Side-chain replacements in a minibinder against a DUF4926 domain protein

The target was a DUF4926 domain-containing protein from a Phycisphaerales bacterium, possibly just one domain of it. The site combined a strand near its C-terminus with neighbouring strands and loops, largely nonpolar but with some acidic residues. A 92-residue minibinder met this surface with its third strand and its second and third helices.

Target sequence: MLKEHDVVTAIVNVPAEGLLAGDVGAVVHCYPEGDVYEVDFLDEQGRHKCVATLTGQQVMRLNLVSLSA

Starting binder: SREESRAIILRFMRLLRMHAEKAKEKLGLPFELEIYFHEDEENEEDDYVEFIIRYGGREYYVQFDLENIDFLSSNEDILENMVRNLLALIAQ

Computed backbone of the complex, before any changes:
Amino acid sequence: MLKEHDVVTAIVNVPAEGLLAGDVGAVVHCYPEGDVYEVDFLDEQGRHKCVATLTGQQVMRLNLVSLSA
Amino acid sequence: SREESRAIILRFMRLLRMHAEKAKEKLGLPFELEIYFHEDEENEEDDYVEFIIRYGGREYYVQFDLENIDFLSSNEDILENMVRNLLALIAQ
């Protein structure tokens, strides 16, 4: 199960959205029914690309952790 | 076997390093990149690779479990795309 702000990569293409496997994004909404999410994806320059509705099976969580020194 | 699993993991680490260095070069930014293999002595399925990215005075830690490694090793174009986009995310 993903949470808001989790960083994920797409593992499928979604041509209707222009989404490519390997695109990276962050979860911005978790649907109450479970395992369905809105994910805000970035382009190659780190700028907004699209928001896509995806299942947990269409993404891989990247377990990204940022620590301050 | 454990030995076969190690070979796959070591190959993944080489691929990850290669694509990360290429993405760093293309962005022209002063990333520091480290990759470590963490073996779980008791349970092979808990082995993982840690990718550490230092940029902008921060450290970013990414962990790849065996499922991630297996998938990305078999889908190198996805691995390359993911690494490039991950560095771009951190750089913004």

All structures and changes in binding described here were predicted by computation, and none was measured. Each trial was compared with the parent sequence, meaning the best design up to that point. Replaced residues always belong to the binder, and the residues they touched to the target.

Trial 1. Glutamine went in place of Asn85, which from helix 3 had hydrogen-bonded to the target's Gly22 backbone and rested on Val24. The prediction came out level, so the parent stayed. Glutamine lost that bond and lay against Asp23 and Val24, suggesting that the bond was dispensable or that new contacts offset it.

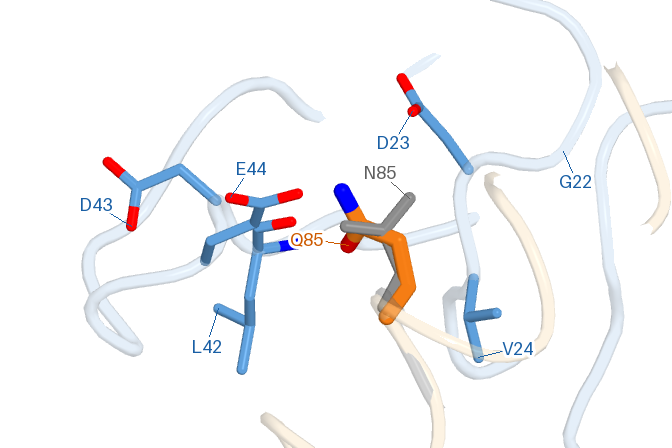
Glutamine in place of Asn85 near Gly22, Asp23 and Val24, with the old side chain gray, the new one orange and target residues blue. Throughout, dashed lines are the polar contacts of just the one model drawn; the text counts only contacts that most of the models share.

Trial 2. Isoleucine in place of Phe71 came with asparagine in place of both Ile78 and Ala88. Phe71, in helix 2, had covered the target's Ile11 and Met60; in helix 3, Ile78 had touched Ala21 and Ala88 had grazed the Glu44 loop. This design came out behind in the prediction. Asn88 bonded to the Glu44 backbone, but Ile71 no longer reached Met60, and the binder's Tyr61 lost its backbone bond to Val65. Poorer nonpolar coverage may have contributed, though no single replacement could be blamed.

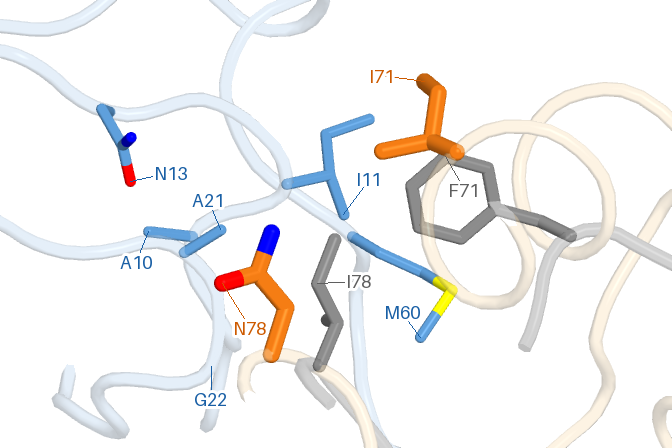
Asparagine in place of Ile78 and isoleucine in place of Phe71, with target Ile11, Ala21 and Met60.

Trial 3. The replacements were phenylalanine in place of Tyr61, serine in place of Phe71 and leucine in place of Gln92. Tyr61, on strand 3, had paired with the target's Val65 backbone and touched Leu67; Phe71 had covered Ile11 and Met60, and the terminal Gln92 had met Gly46. The combination fell behind in the prediction. Phe61 kept side-chain contact without the backbone bond, Leu92 touched Gln45, and Ser71 made no lasting contact. Uncovering the nonpolar patch was one plausible cost.

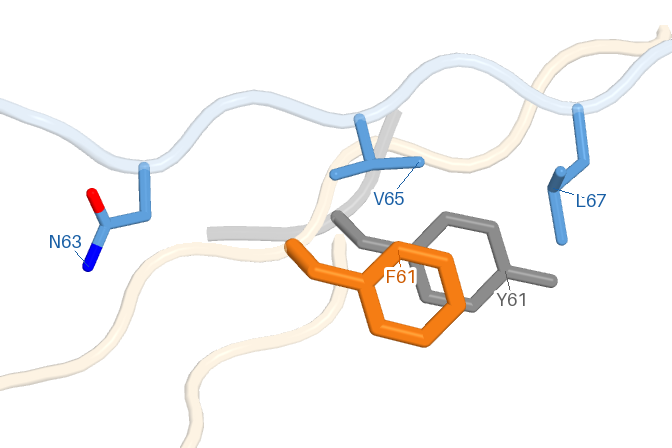
Phenylalanine in place of Tyr61, with target Asn63, Val65 and Leu67.

Trial 4. Leucine went in place of Tyr61, tyrosine in place of Asn68 and phenylalanine in place of Met82. Tyr61 had met Val65 and Leu67, Asn68 in helix 2 had touched Met60, and Met82 in helix 3 had lain against Thr9, Gly22 and Leu62. The result was far behind in the prediction. Leu61 lost Leu67, Tyr68 reached the target's Arg61, and Phe82 traded Thr9 for Val24. Rigid rings may have fitted poorly where slimmer side chains had sat, but their effects were not separated.

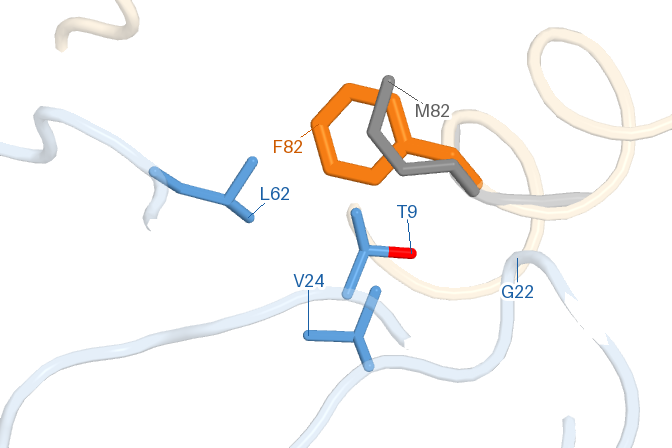
Phenylalanine in place of Met82, with target Thr9, Gly22, Val24 and Leu62.

Trial 5. Phenylalanine was put in place of Leu72, a helix 2 residue resting on the target's Met60. Predicted binding hardly moved, and the parent stayed. The ring touched the same methionine, so either nonpolar side chain appeared adequate.

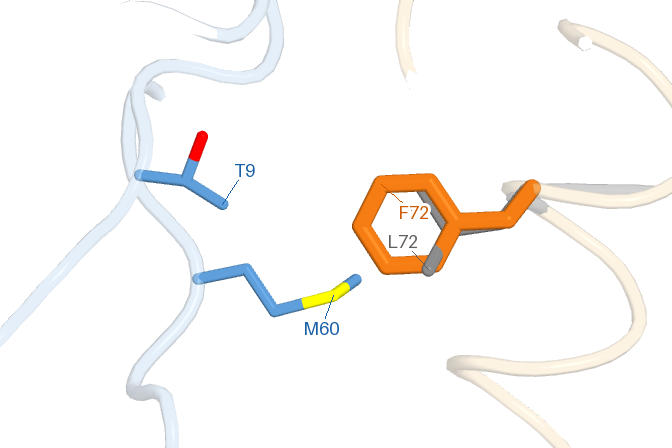
Phenylalanine in place of Leu72, with target Thr9 and Met60.

Trial 6. Arginine went in place of Glu59, whose backbone on strand 3 had paired with the target's Leu67. It came out ahead in the prediction and was carried forward. The contacts were unchanged and offered no explanation. Since the target was acidic overall, removing a negative charge may have eased repulsion.

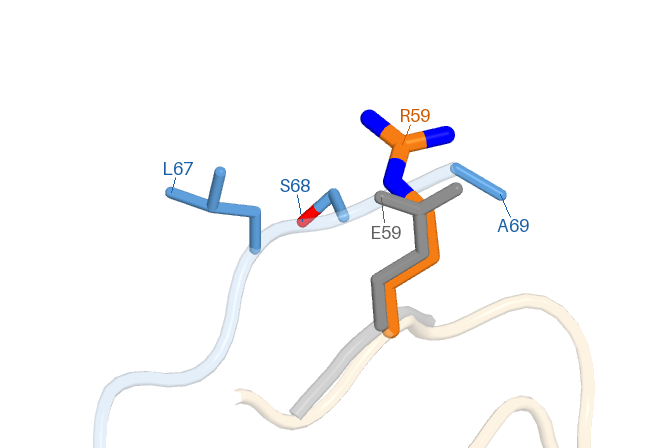
Arginine in place of Glu59, with target Leu67, Ser68 and Ala69.

Trial 7. Histidine was tried in place of Tyr60, which had leaned from strand 3 onto the target's Leu64 and Ser66. The prediction put it ahead, and it joined the parent sequence. His60 hydrogen-bonded to Ser66, while the binder's Val62 now touched Leu64. The smaller ring probably placed a polar atom better for the serine.

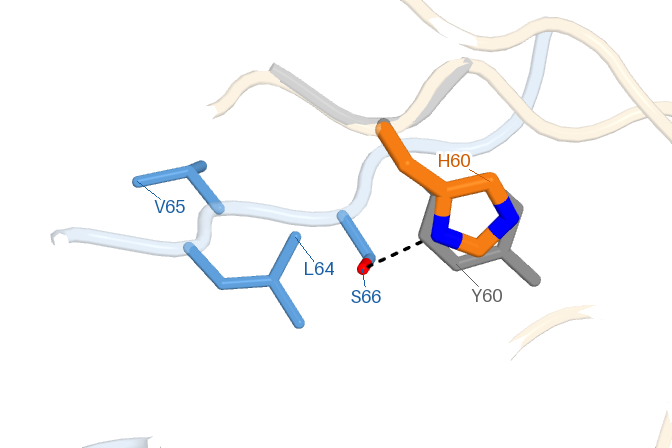
Histidine in place of Tyr60, with target Leu64, Val65 and Ser66.

Trial 8. Arginine went in place of Asn81, which from helix 3 had bonded to the target's Ala21 backbone and touched Gly22. This replacement came out ahead in the prediction and was kept. Arg81 preserved both contacts and also lay against Leu20. Its length likely helped it cover the loop, and its charge may have suited the nearby Asp23 and Glu44.

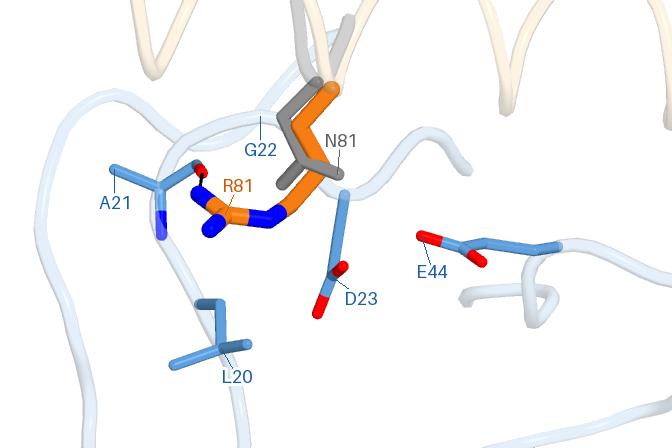
Arginine in place of Asn81, with target Leu20, Ala21, Gly22, Asp23 and Glu44.

Trial 9. Asparagine was put in place of Leu89, late in helix 3 against the target's Leu42. The design dropped behind in the prediction. Asn89 still touched Leu42, but contacts slipped elsewhere, including that of the binder's Phe71 with Met60. An amide probably paid to shed water against a leucine that offered no hydrogen bond in return.

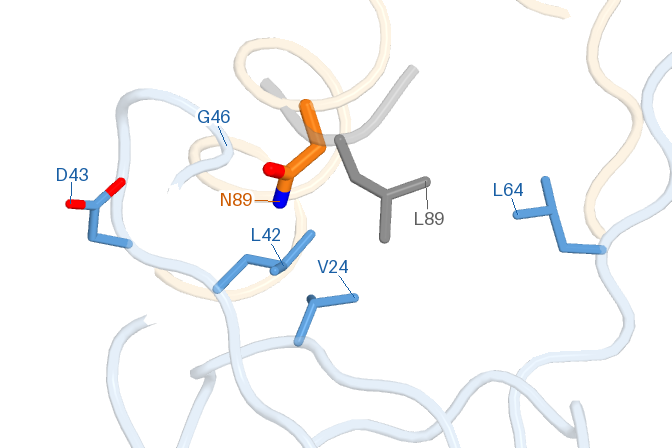
Asparagine in place of Leu89, with target Val24, Leu42 and Leu64.

Trial 10. Isoleucine went in place of Tyr61, which had bonded to the Val65 backbone and rested on Val65 and Leu67. The two were about even in the prediction, so tyrosine stayed. Ile61 retained only the backbone bond, implying that strand pairing mattered more here than the ring.

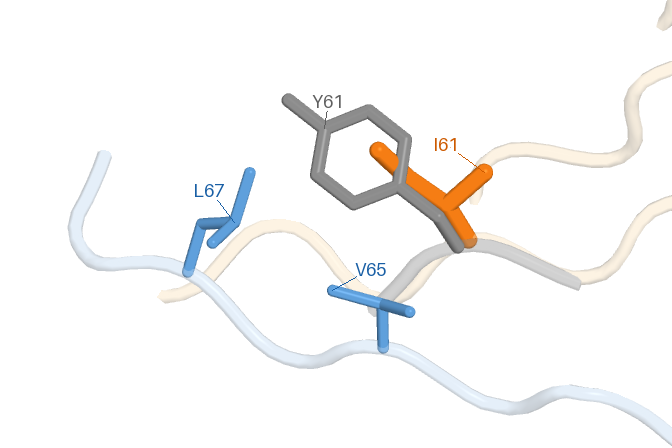
Isoleucine in place of Tyr61, with target Val65 and Leu67.

Trial 11. Serine was tried in place of Arg58, a strand 3 residue that had only brushed the target from Ser66 to Ala69. It came out level in the prediction and was not kept. Ser58 hydrogen-bonded to Ser68, but so near the chain end, water probably competed well for that bond.

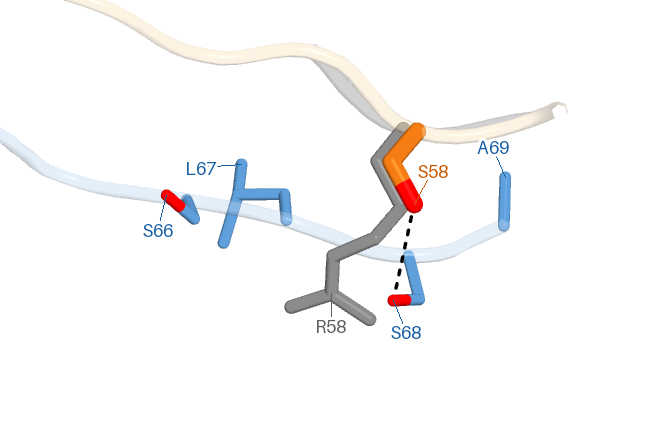
Serine in place of Arg58, with target Ser66 through Ala69.

Trial 12. Phenylalanine in place of Tyr61 was combined with glutamine in place of Arg81 and glutamate in place of Gln92. The old residues had met Val65 and Leu67, Leu20 through Gly22, and Gly46, respectively. Together the replacements came out behind in the prediction. Phe61 and Glu92 kept their partners, whereas Gln81 gave up Leu20 and the Ala21 bond while bonding to Glu44. That loss, or the more negative charge, could have been responsible.

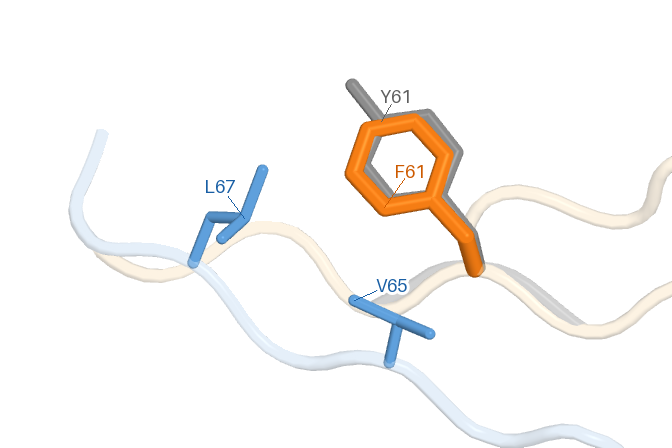
Phenylalanine in place of Tyr61, with target Val65 and Leu67.

Trial 13. Isoleucine went in place of Val62, tyrosine in place of Gln63 and serine in place of Ala88. On strand 3, Val62 had touched the target's Leu62 and Leu64, and Gln63 had skimmed Leu62 and Asn63; Ala88 had met Glu44. The prediction placed this design behind. Tyr63 and Ser88 gained hydrogen bonds to Asn63 and Glu44, but Ile62 lost Leu62 and the binder's Tyr61 stopped resting on Val65. The new bonds may not have repaid the looser fit.

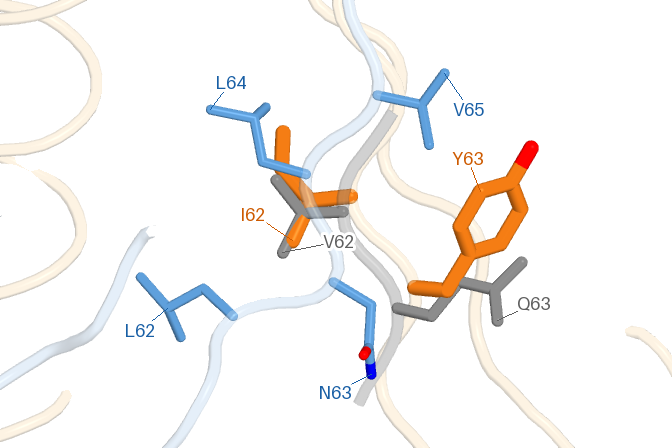
Isoleucine in place of Val62 and tyrosine in place of Gln63, with target Leu62 through Val65.

Trial 14. Lysine was put in place of Arg84, which had formed a salt bridge from helix 3 to the target's Glu44. Neither led in the prediction, and arginine stayed. Lysine made the same bridge, so either positive group seemed to serve.

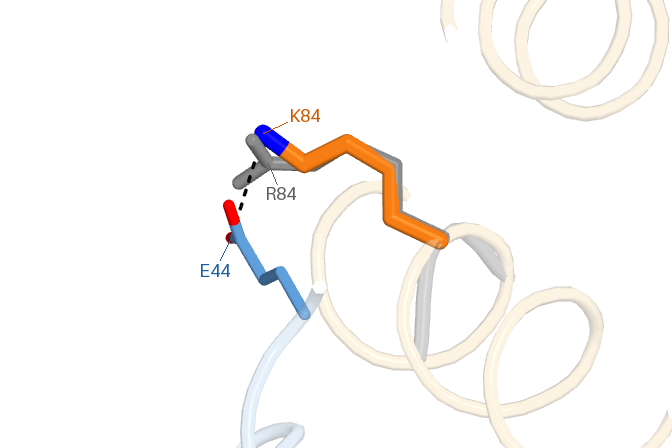
Lysine in place of Arg84, with target Glu44.

Trial 15. Leucine went in place of Arg59, whose backbone had paired with the target's Leu67. The prediction was essentially unchanged, as was the parent sequence. Leu59 kept the pairing, which suggested that the earlier gain owed more to losing glutamate than to acquiring a positive charge.

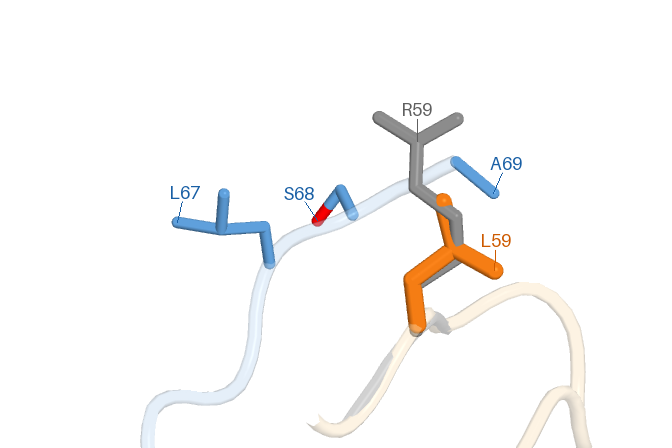
Leucine in place of Arg59, with target Leu67, Ser68 and Ala69.

Trial 16. Tryptophan was tried in place of Asn68, which had touched the target's Met60. It finished behind in the prediction, even though Trp68 reached Ile11 as well as Met60. The contacts did not account for this, but tyrosine here had also belonged to a losing design, so bulk may have been unwelcome.

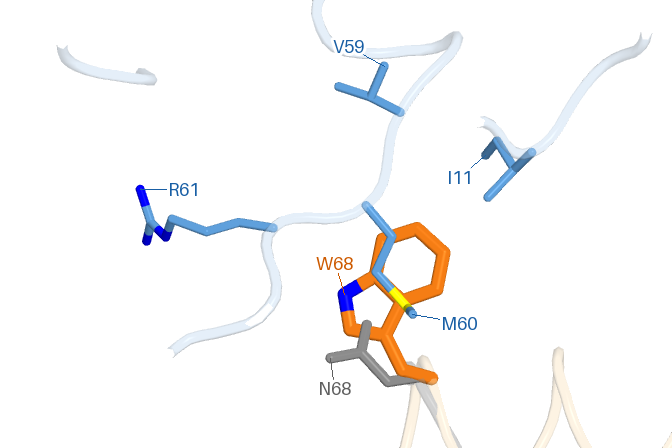
Tryptophan in place of Asn68, with target Ile11, Met60 and Arg61.

Trial 17. Isoleucine went in place of Tyr61, glycine in place of Asn85 and leucine in place of Ala88. Tyr61 had met Val65 and Leu67, Asn85 had met Gly22 and Val24, and Ala88 had touched Glu44. The set came out ahead in the prediction and was kept. Ile61 held its backbone bond, Gly85 made little contact, and Leu88 spread over Glu44, Gln45 and Gly46. The binder's Ile78, Arg81 and Leu86 newly touched Gly22, Asp23 and Leu64, respectively, so helix 3 may have settled closer. Isoleucine alone had been neutral, pointing toward the helix replacements without distinguishing between them.

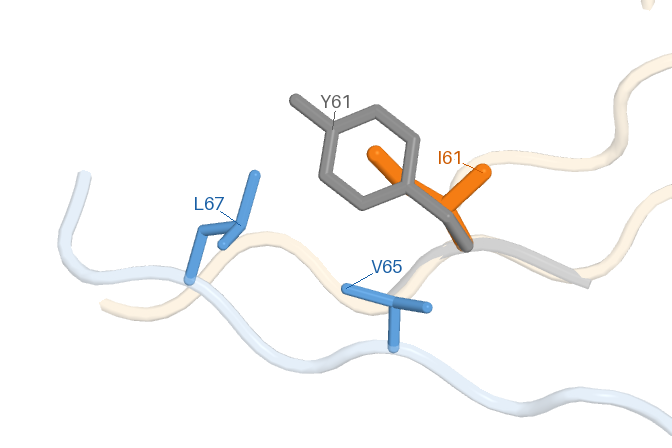
Isoleucine in place of Tyr61, with target Val65 and Leu67.

That design was the best overall, carrying Arg59, His60, Ile61, Arg81, Gly85 and Leu88. It came out far ahead of the start in the prediction, with a confidently modelled interface.

Final binder: SREESRAIILRFMRLLRMHAEKAKEKLGLPFELEIYFHEDEENEEDDYVEFIIRYGGRRHIVQFDLENIDFLSSNEDILERMVRGLLLLIAQ

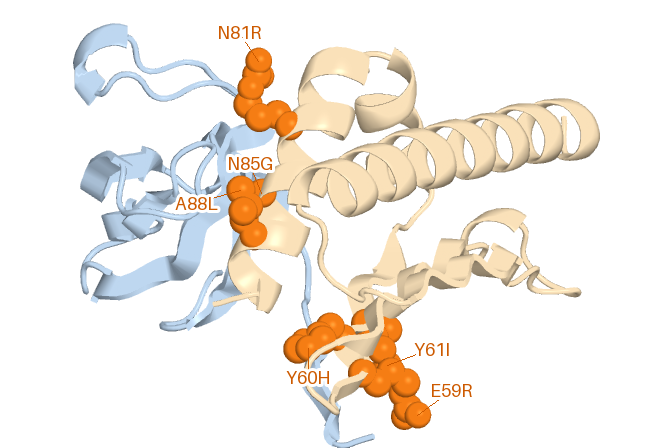
The final complex, with the target pale blue, the binder pale orange and side chains that differ from the start as orange spheres.

For this target, the predictions favored a binder strand paired through positions 59 and 61 with the backbone of Leu67 and Val65. Position 59 did better without an acid, and position 60 with a histidine bonding to Ser66. The best design also kept nonpolar side chains on nonpolar target surface: Val62 on Leu62 and Leu64, Phe71 and Leu72 on Met60, Met82 on Thr9 and Leu62, and Leu89 on Leu42. Of these, Leu89 had the most direct support.

Along helix 3, the predictions favored arginine at 81 over the Leu20 loop, accepted either arginine or lysine at 84 opposite Glu44, and preferred glycine at 85 with leucine at 88, tested only together. They argued against a large ring at 68, a polar residue at 89 and, less certainly, a smaller side chain at 71 or added negative charge. Extra hydrogen bonds at the margins did not by themselves improve predicted binding.